# A nanobody against an AraC-like DNA-binding protein

The target is an AraC-like DNA-binding protein from Alcaligenaceae, possibly a single domain of it.

Target sequence: MLGQPHNYREALLHNAPTPQPAYITRAQDYIAEHCGQPITINDIAAHAAISVRSLHAGFQHYHGTTPMAYLKLVRLQRVREELLRARASNTQTSVTQVALDWGFSHFGHFSNAYRRQFNELPSQTLRG

Starting nanobody: EVQLVESGGGLVQPGGSLRLSCAASGRTFILGGTGWFRQAPGQEREFVALIYFDDDSTDYSDSAKGRFTISRDNAKNTVYLQMNSLKPEDTGVYFCAARSKSSLKFGYWGQGTQVTVSS

The two are predicted to dock like this:
């Protein structure tokens, strides 16, 4: 039996509702809805009705990340979804165009982040 | 509502230079940035350069960095791409594209201008 963190029971119940304050939920919902727009930390905090400092503390506590890193993750997921749709429909598309459409202008940084998150290159997602 | 027209393309020898222009008209006050893309025959369209209108910061593709410069003249509603040290690999149709302040997606596209780099 490997040493488990004292919260391992919560990890084993992954499908259970995640308890978190309403402002975290409001921030996540805002990010999911507006991730295709050039939103800022101030926009997210304003929508969540909380200070930037408290928003950061909350995201660190409940998710181990920052609000802007969470936004980046959501955008990476949207890129992947679009690439999978293009592959399934045999639609001509460009990885660099899709990345830009979701706010990734530095393609090398994007490609590395994508690979870290999904364990494959974006071109591999598109091509199969 | 917003129209973009490219100009400045042409035939040039390797090592040469060209300056492309992207003139915007219509409701240009809604624009948040303009970029350049290129497409060679049989190839995917690829990003070249982008300028952000809020702070004039810029981004470049790896192939453009160090050789191309994007700039703008806000008074003329025109964005430029200065292309130096041109190579045959730079041959293609160059498109300017713009996006509104409220979107990351490029919703406004020009018709393109041909750039040919050959001996």
């Amino acid at each position: 039996m490997l040493g488990q963190p004292h919260n391992y029971r919560e990890a084993l119940l992954h499908n259970a509702p995640t308890p978190q304050p309403a402002y975290i939920t409001r921030a996540q919902d805002y990010i999911a809805e507006h991730c295709g727009q050039p939103i800022t930390i101030n926009d997210i905090a304003a929508h969540a009705a909380i200070s930037v400092r408290s928003l950061h503390a909350g995201f660190q506590h409940y998710h181990g990340t920052t609000p802007m890193a969470y936004l980046k993750l959501v955008r990476l997921q949207r890129v992947r979804e679009e690439l999978l749709r293009a592959r399934a429909s045999n639609t001509q598309t460009s990885v660099t165009q899709v990345a830009l459409d979701w706010g990734f202008s530095h393609f090398g940084h994007f490609s590395n982040a994508y690979r870290r998150q999904f364990n494959e290159l974006p071109s591999q997602t598109l091509r199969g | 509502e917003v129209q973009l027209v490219e100009s400045g393309g042409g035939l040039v020898q390797p090592g040469g230079s060209l300056r492309l222009s992207c003139a915007a008209s219509g409701r240009t006050f809604i624009l948040g940035g303009t970029g350049w893309f290129r497409q060679a025959p049989g190839q995917e369209r690829e990003f070249v350069a982008l300028i952000y209108f809020d702070d004039d910061s810029t981004d470049y593709s790896d192939s453009a960095k160090g050789r191309f410069t994007i700039s703008r003249d806000n008074a003329k509603n025109t964005v430029y791409l200065q292309m130096n040290s041109l190579k045959p690999e730079d041959t293609g149709v160059y498109f300017c594209a713009a996006r509104s302040k409220s979107s990351l997606k490029f919703g406004y596209w020009g018709q393109g201008t041909q750039v040919t780099v050959s001996s």

Structures and binding outcomes alike are computed predictions, not measurements. Positions run sequentially along each chain rather than by an antibody numbering scheme.

The starting design sits on the target through its framework as well as its loops. Framework residues F37 and F47 rest on target L100, W109 lies against target Q97, and E44 meets target S94 and forms a salt bridge with target R127. In CDR2, D59 hydrogen-bonds to target S105. In CDR3, K105 lies against target D101, while L104 makes a backbone hydrogen bond with target G36 and contacts target G36, Q37, P38 and W102.

Each mutant is built on and compared with the baseline, the best design so far.

## The face around target L100 and D101

The first mutant carries F to L at position 106, and its binding is assessed as stronger than the baseline's in the model. In CDR3, F106 only grazes target Q97, L100 and D101, whereas L106 hydrogen-bonds to D101 through its backbone. Binder K105 gains a salt bridge to D101, and binder F37 and F47 reach target Q97 and T96, respectively. The smaller side chain may let this face settle closer. The mutant becomes the baseline.

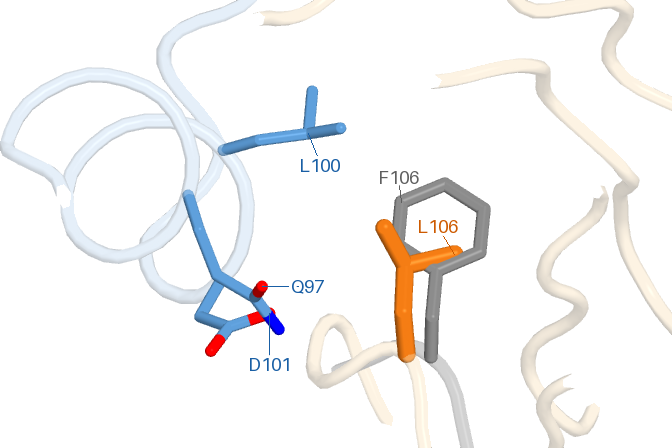
F to L at position 106 beside target Q97, L100 and D101, with the old side chain gray, the new one orange and target residues blue. Here and below, any dashes link polar atoms that lie close in one sampled model; a bond that most other predictions lack is treated as absent in the text.

With L to Y at position 50, S to N at 102 and S to K at 103, predicted binding is about the same as the baseline's. Y50 in CDR2 finds no lasting contact, and N102 and K103 in CDR3 only skim the target's G36–P38 loop. Binder R45 and K105 gain backbone hydrogen bonds to target T96 and D101, respectively, while F47 leaves T96. None of these substitutions is kept.

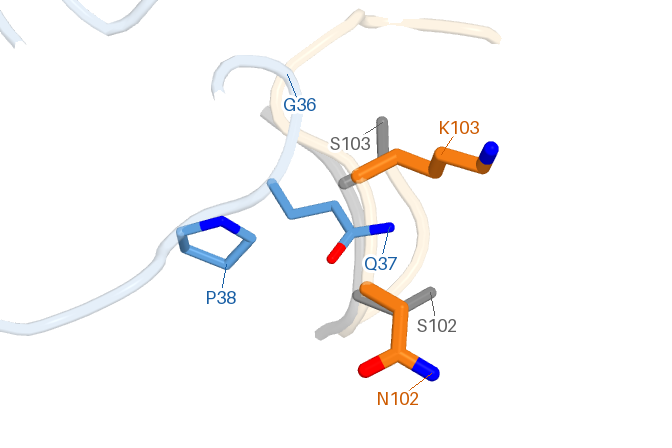
S to N at position 102 and S to K at 103, near target G36, Q37 and P38.

The mutant with K to Q at position 105 is expected to associate far less readily than the baseline. Lysine lies against target D101 and pairs with its carboxylate; with neutral glutamine, no reliable binding pose emerges. The lost charge is the likely cause, and lysine stays.

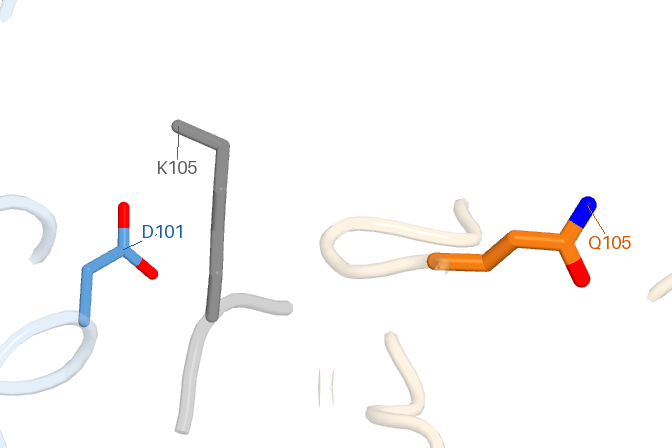
K to Q at position 105, overlaid on the baseline pose beside target D101.

Carrying K to Y at position 105, the modelled complex appears far less stable than the baseline. Tyrosine offers a ring and a hydroxyl but no counter-charge for target D101. The model cannot place this mutant with confidence, and it is dropped.

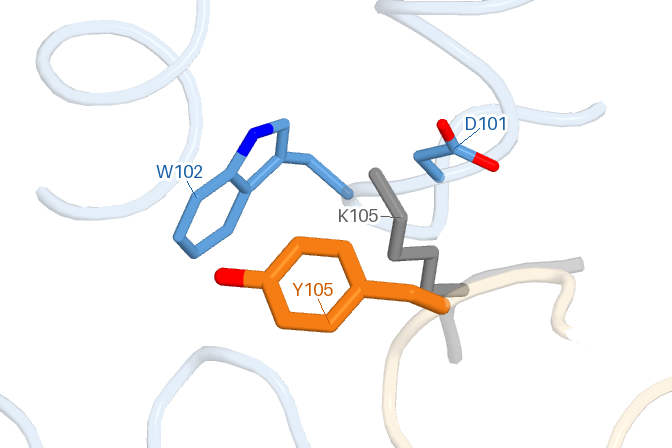
K to Y at position 105, overlaid on the baseline pose with target D101 and W102.

## CDR2 and CDR3 along the target's loops

According to the prediction, the mutant with Y to R at position 52 binds better than the baseline. Both side chains merely brush target S105 from CDR2, so the contacts do not explain the gain. R52 is carried forward.

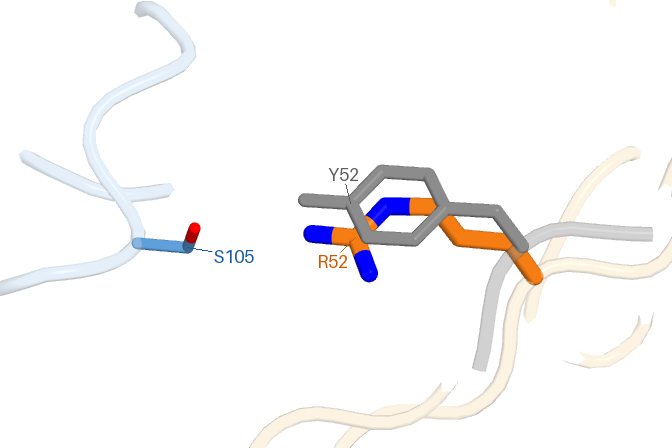
Y to R at position 52, near target S105.

For K to L at position 105, computed binding is far weaker than the baseline's. In this baseline, the lysine forms salt bridges with target E82 as well as D101. Leucine yields no dependable pose, suggesting that a hydrocarbon chain cannot stand in for the charged tip. It is rejected.

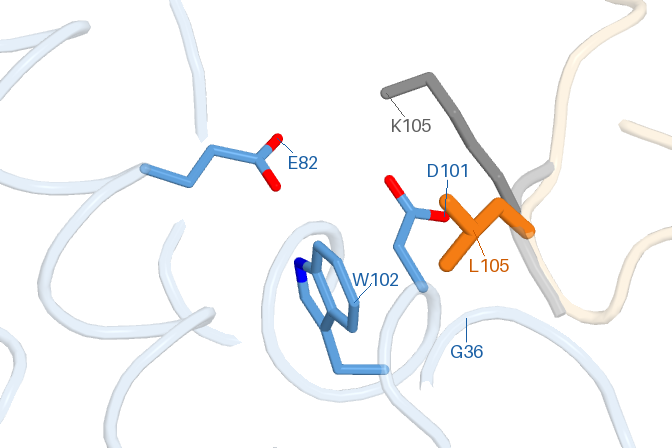
K to L at position 105, overlaid on the baseline pose among target G36, E82, D101 and W102.

With S to R at position 103, predicted binding is stronger than the baseline's. Serine lightly touches target G36, Q37 and P38, and arginine just skims G36 and P38. No new bond accounts for the improvement. R103 joins the baseline.

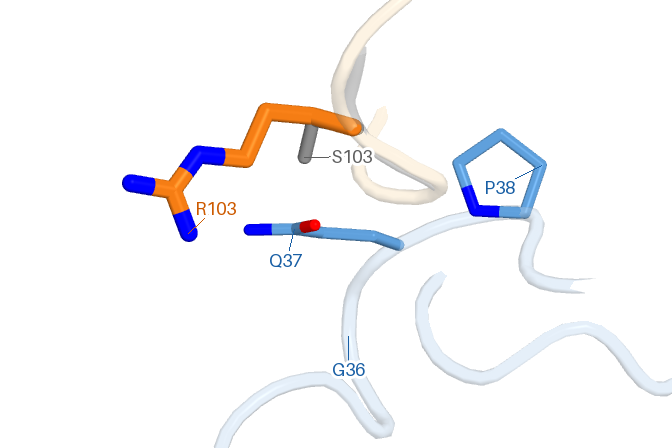
S to R at position 103, beside target G36, Q37 and P38.

The mutant with K to E at position 101 is expected to associate far less readily than the baseline. Either CDR3 residue makes only a glancing contact with target P38, yet the binding pose moves. Reversing the charge may disturb the loop's shape or its approach to a site with acidic residues. K101 stays.

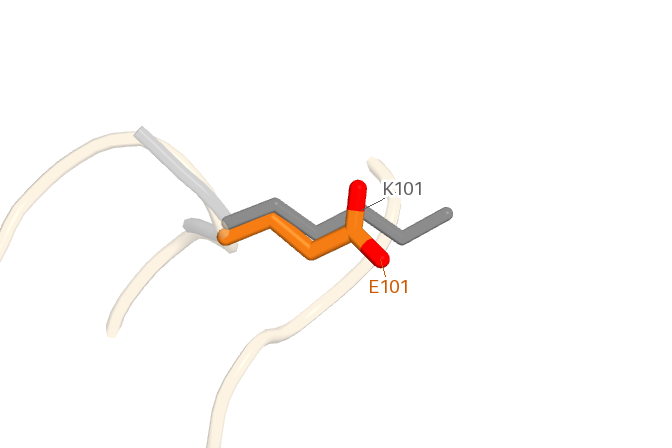
K to E at position 101, with no target residue near enough to be drawn.

Carrying S to T at position 102, the modelled complex appears as stable as the baseline. Both residues sit at the fringe of target Q37 and P38, where an extra methyl group seems to matter little. Serine is retained.

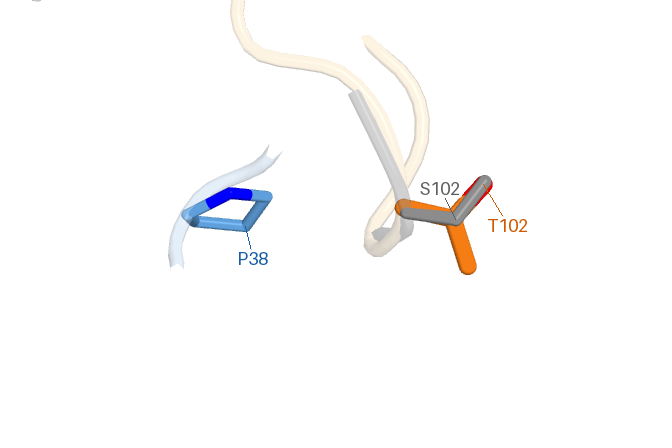
S to T at position 102, near target P38.

## The site between target G36 and W102

According to the prediction, the mutant with L to R at position 104 binds far worse than the baseline. Leucine nestles against target G36, Q37, P38 and W102 and bonds to the G36 backbone, whereas arginine gives no trustworthy pose. A positive charge may be hard to accommodate here, close to target R75. The mutant is discarded.

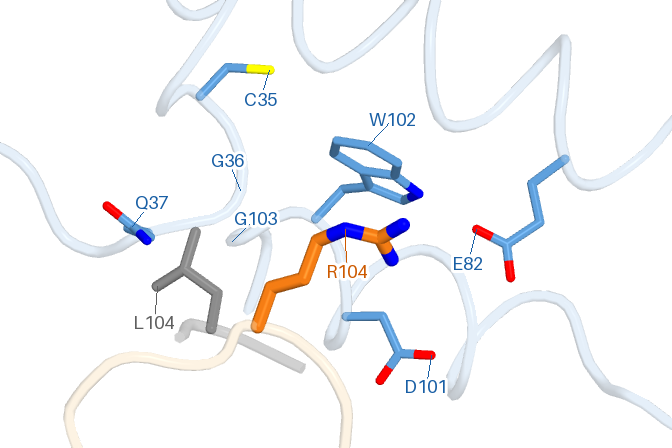
L to R at position 104, among target C35, G36, Q37, E82, D101, W102 and G103.

For the mutant combining S to N at position 102, L to I at 104 and L to I at 106, computed binding is far weaker than the baseline's. N102 remains peripheral, and I104 keeps leucine's contacts while adding target R75. I106 loses the packing on target L100 and the backbone bond to target D101. Binder F47 reaches target S105, but binder E44 loses its salt bridge to target R127. No single substitution can be blamed from this mutant alone, and none is kept.

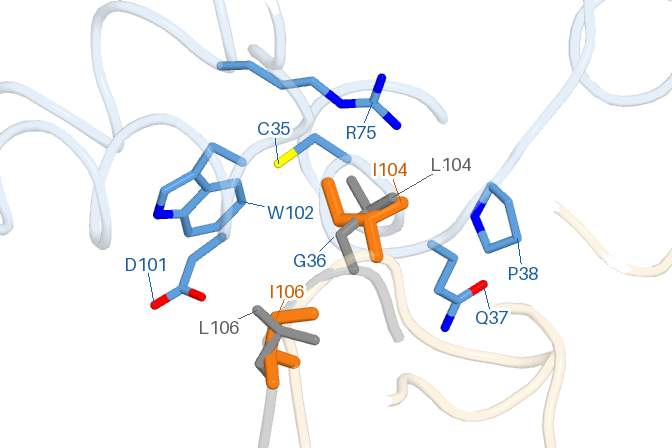
L to I at positions 104 and 106, with target C35, G36, Q37, P38, R75, D101 and W102.

With K to F at position 105, predicted binding is far weaker than the baseline's. The salt bridge to target D101 is no longer possible, and no convincing pose is found. Like the other uncharged replacements, phenylalanine is set aside.

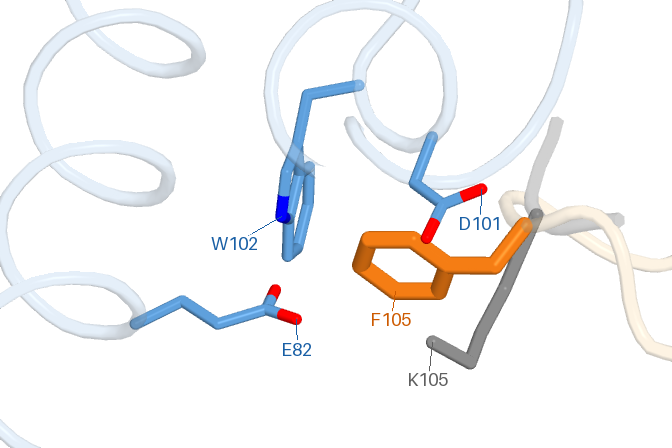
K to F at position 105, overlaid on the baseline pose with target E82, D101 and W102.

The mutant with K to R at position 105 is expected to associate as readily as the baseline. Arginine still lies against target D101 and forms salt bridges with both it and target E82. Positive charge thus appears to be what this position needs. With nothing gained, lysine stays.

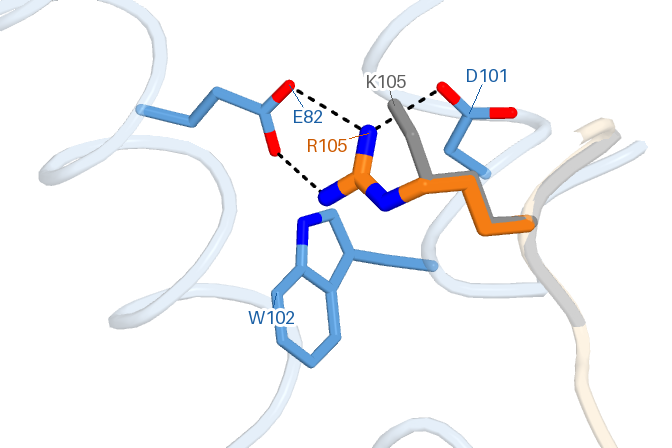
R in place of K at position 105, beside target E82, D101 and W102.

## CDR contacts and the framework face

Carrying L to R at position 50, the modelled complex appears far less stable than the baseline. Leucine grazes target L100, while arginine hydrogen-bonds to target S105. However, binder E44 comes away from target S94 and binder L106 from target L100. The long, charged side chain may unseat the neighboring surface, so L50 is retained.

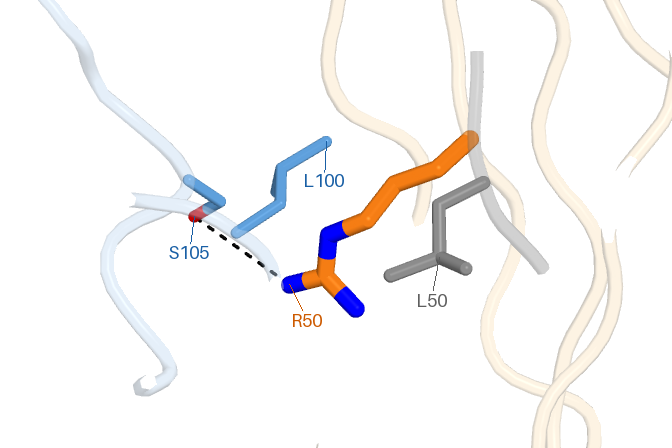
L to R at position 50, near target L100 and S105.

According to the prediction, the mutant with L to I at position 104 alone binds far worse than the baseline. Isoleucine again preserves the local contacts and adds target R75, and binder E44 again loses target R127. Branching close to the backbone may subtly change how the nanobody sits. This rejected substitution could by itself explain the earlier triple mutant's decline.

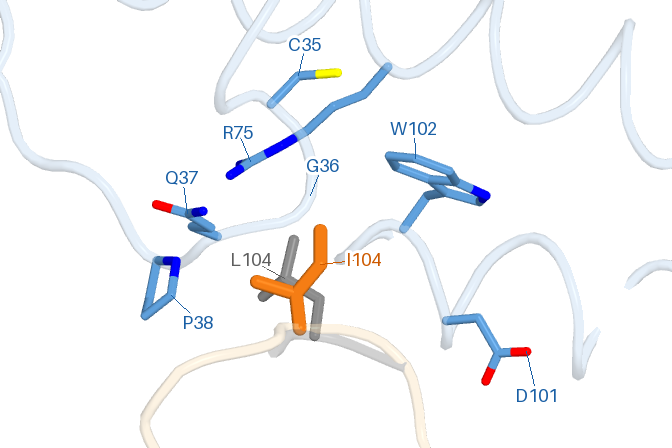
L to I at position 104, among target C35, G36, Q37, P38, R75, D101 and W102.

For the mutant combining I to E at position 30, R to T at 52 and L to Y at 104, computed binding is stronger than the baseline's. Neither E30 in CDR1 nor T52 holds a contact. Y104 keeps leucine's interactions and extends to target R75, D101 and G103. Binder R99 gains a hydrogen bond to the target L100 backbone, while binder D59 loses its bond to target S105. The ring's broader fit is a plausible cause, though it is not tested alone. All three substitutions enter the baseline.

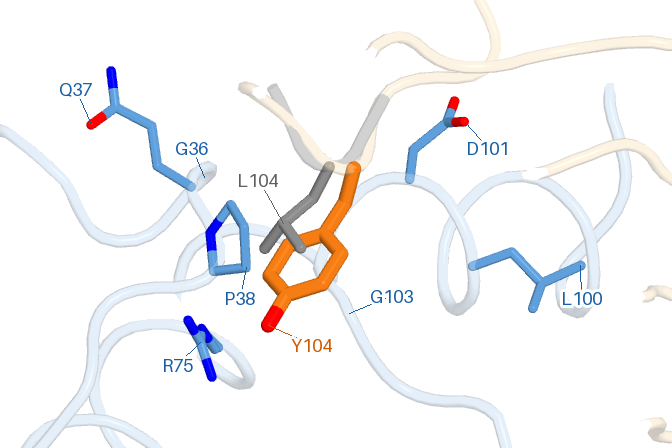
L to Y at position 104, among target G36, Q37, P38, R75, L100, D101 and G103.

With L to I at position 50, D to N at 59 and R to Y at 103, predicted binding is about the same as the baseline's. Light touches become firmer: I50 on target L100, N59 on target S105 and Y103 on target Q37. The closer contact brings no net benefit, and the baseline stands.

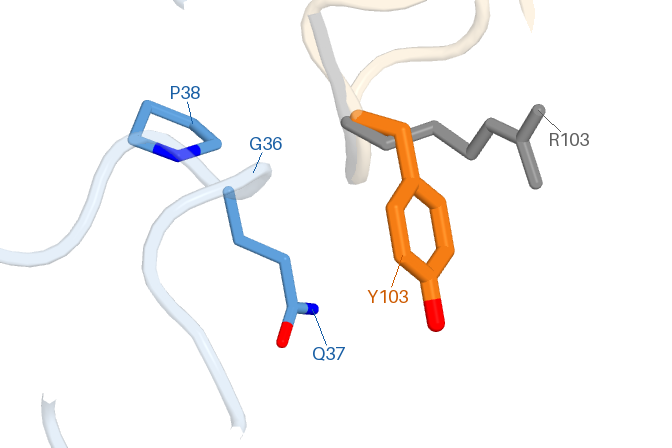
R to Y at position 103, beside target G36, Q37 and P38.

The mutant with D to E at position 59, S to Y at 102 and Y to N at 104 is expected to associate less readily than the baseline. E59 settles on target S105 and hydrogen-bonds to target H106, while Y102 stays peripheral. N104 keeps the backbone bond to target G36 but gives up target P38, R75 and D101. That smaller footprint may explain the decline, though its effect is not isolated. The mutant is not adopted.

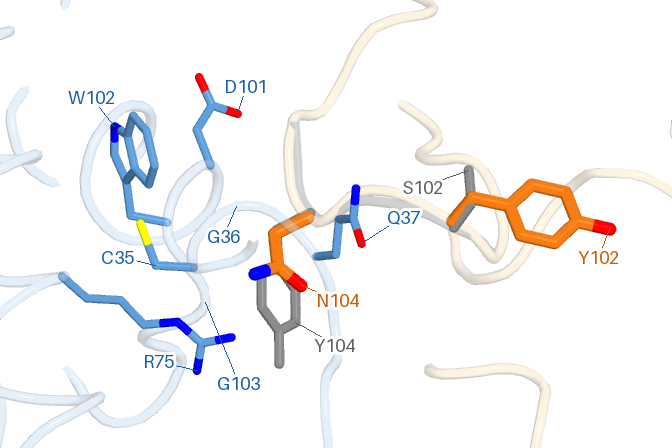
S to Y at position 102 and Y to N at 104, with target C35, G36, Q37, R75, D101, W102 and G103.

## The resulting design

The best design differs from the start by E30, T52, R103, Y104 and L106. Its interface is modelled with confidence, and it is predicted to bind far better than the starting nanobody.

Final sequence: EVQLVESGGGLVQPGGSLRLSCAASGRTFELGGTGWFRQAPGQEREFVALITFDDDSTDYSDSAKGRFTISRDNAKNTVYLQMNSLKPEDTGVYFCAARSKSRYKLGYWGQGTQVTVSS

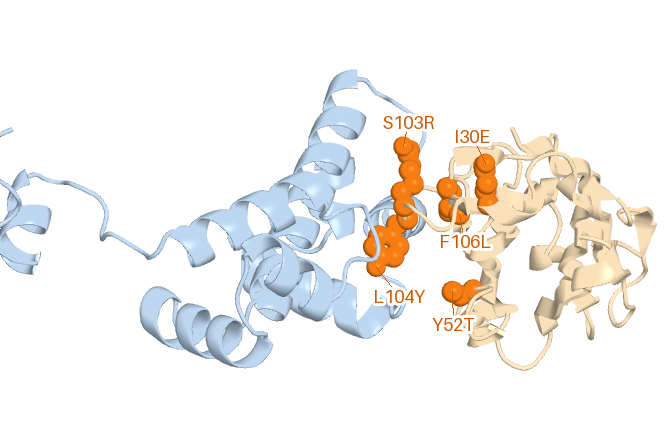
The final complex, with the target pale blue, the binder pale orange and side chains that differ from the start as orange spheres.

## What the target wants from a binder

The predictions favor an interface carried by binder positions 104 to 106. Position 104 suits leucine or, in the best design, tyrosine, filling the site between target G36 and W102. Position 105 needs lysine or arginine facing target D101 and E82. Position 106 favors leucine over phenylalanine, resting on target L100 with its backbone bonded to D101.

Around this core, the favored design keeps aromatic F37, F47 and W109 on the target's T96–L100 stretch, acidic E44 paired with target R127, and R99 bonded to the target L100 backbone. Binder position 102 tolerates a conservative change, and 103 favors arginine over serine for reasons the contacts leave open.

The predictions argue against uncharged residues at binder position 105, arginine or isoleucine at 104, glutamate at 101 and arginine at 50. Added contacts toward target S105 and H106 bring no predicted gain in these mutants and are not worth trading for the core.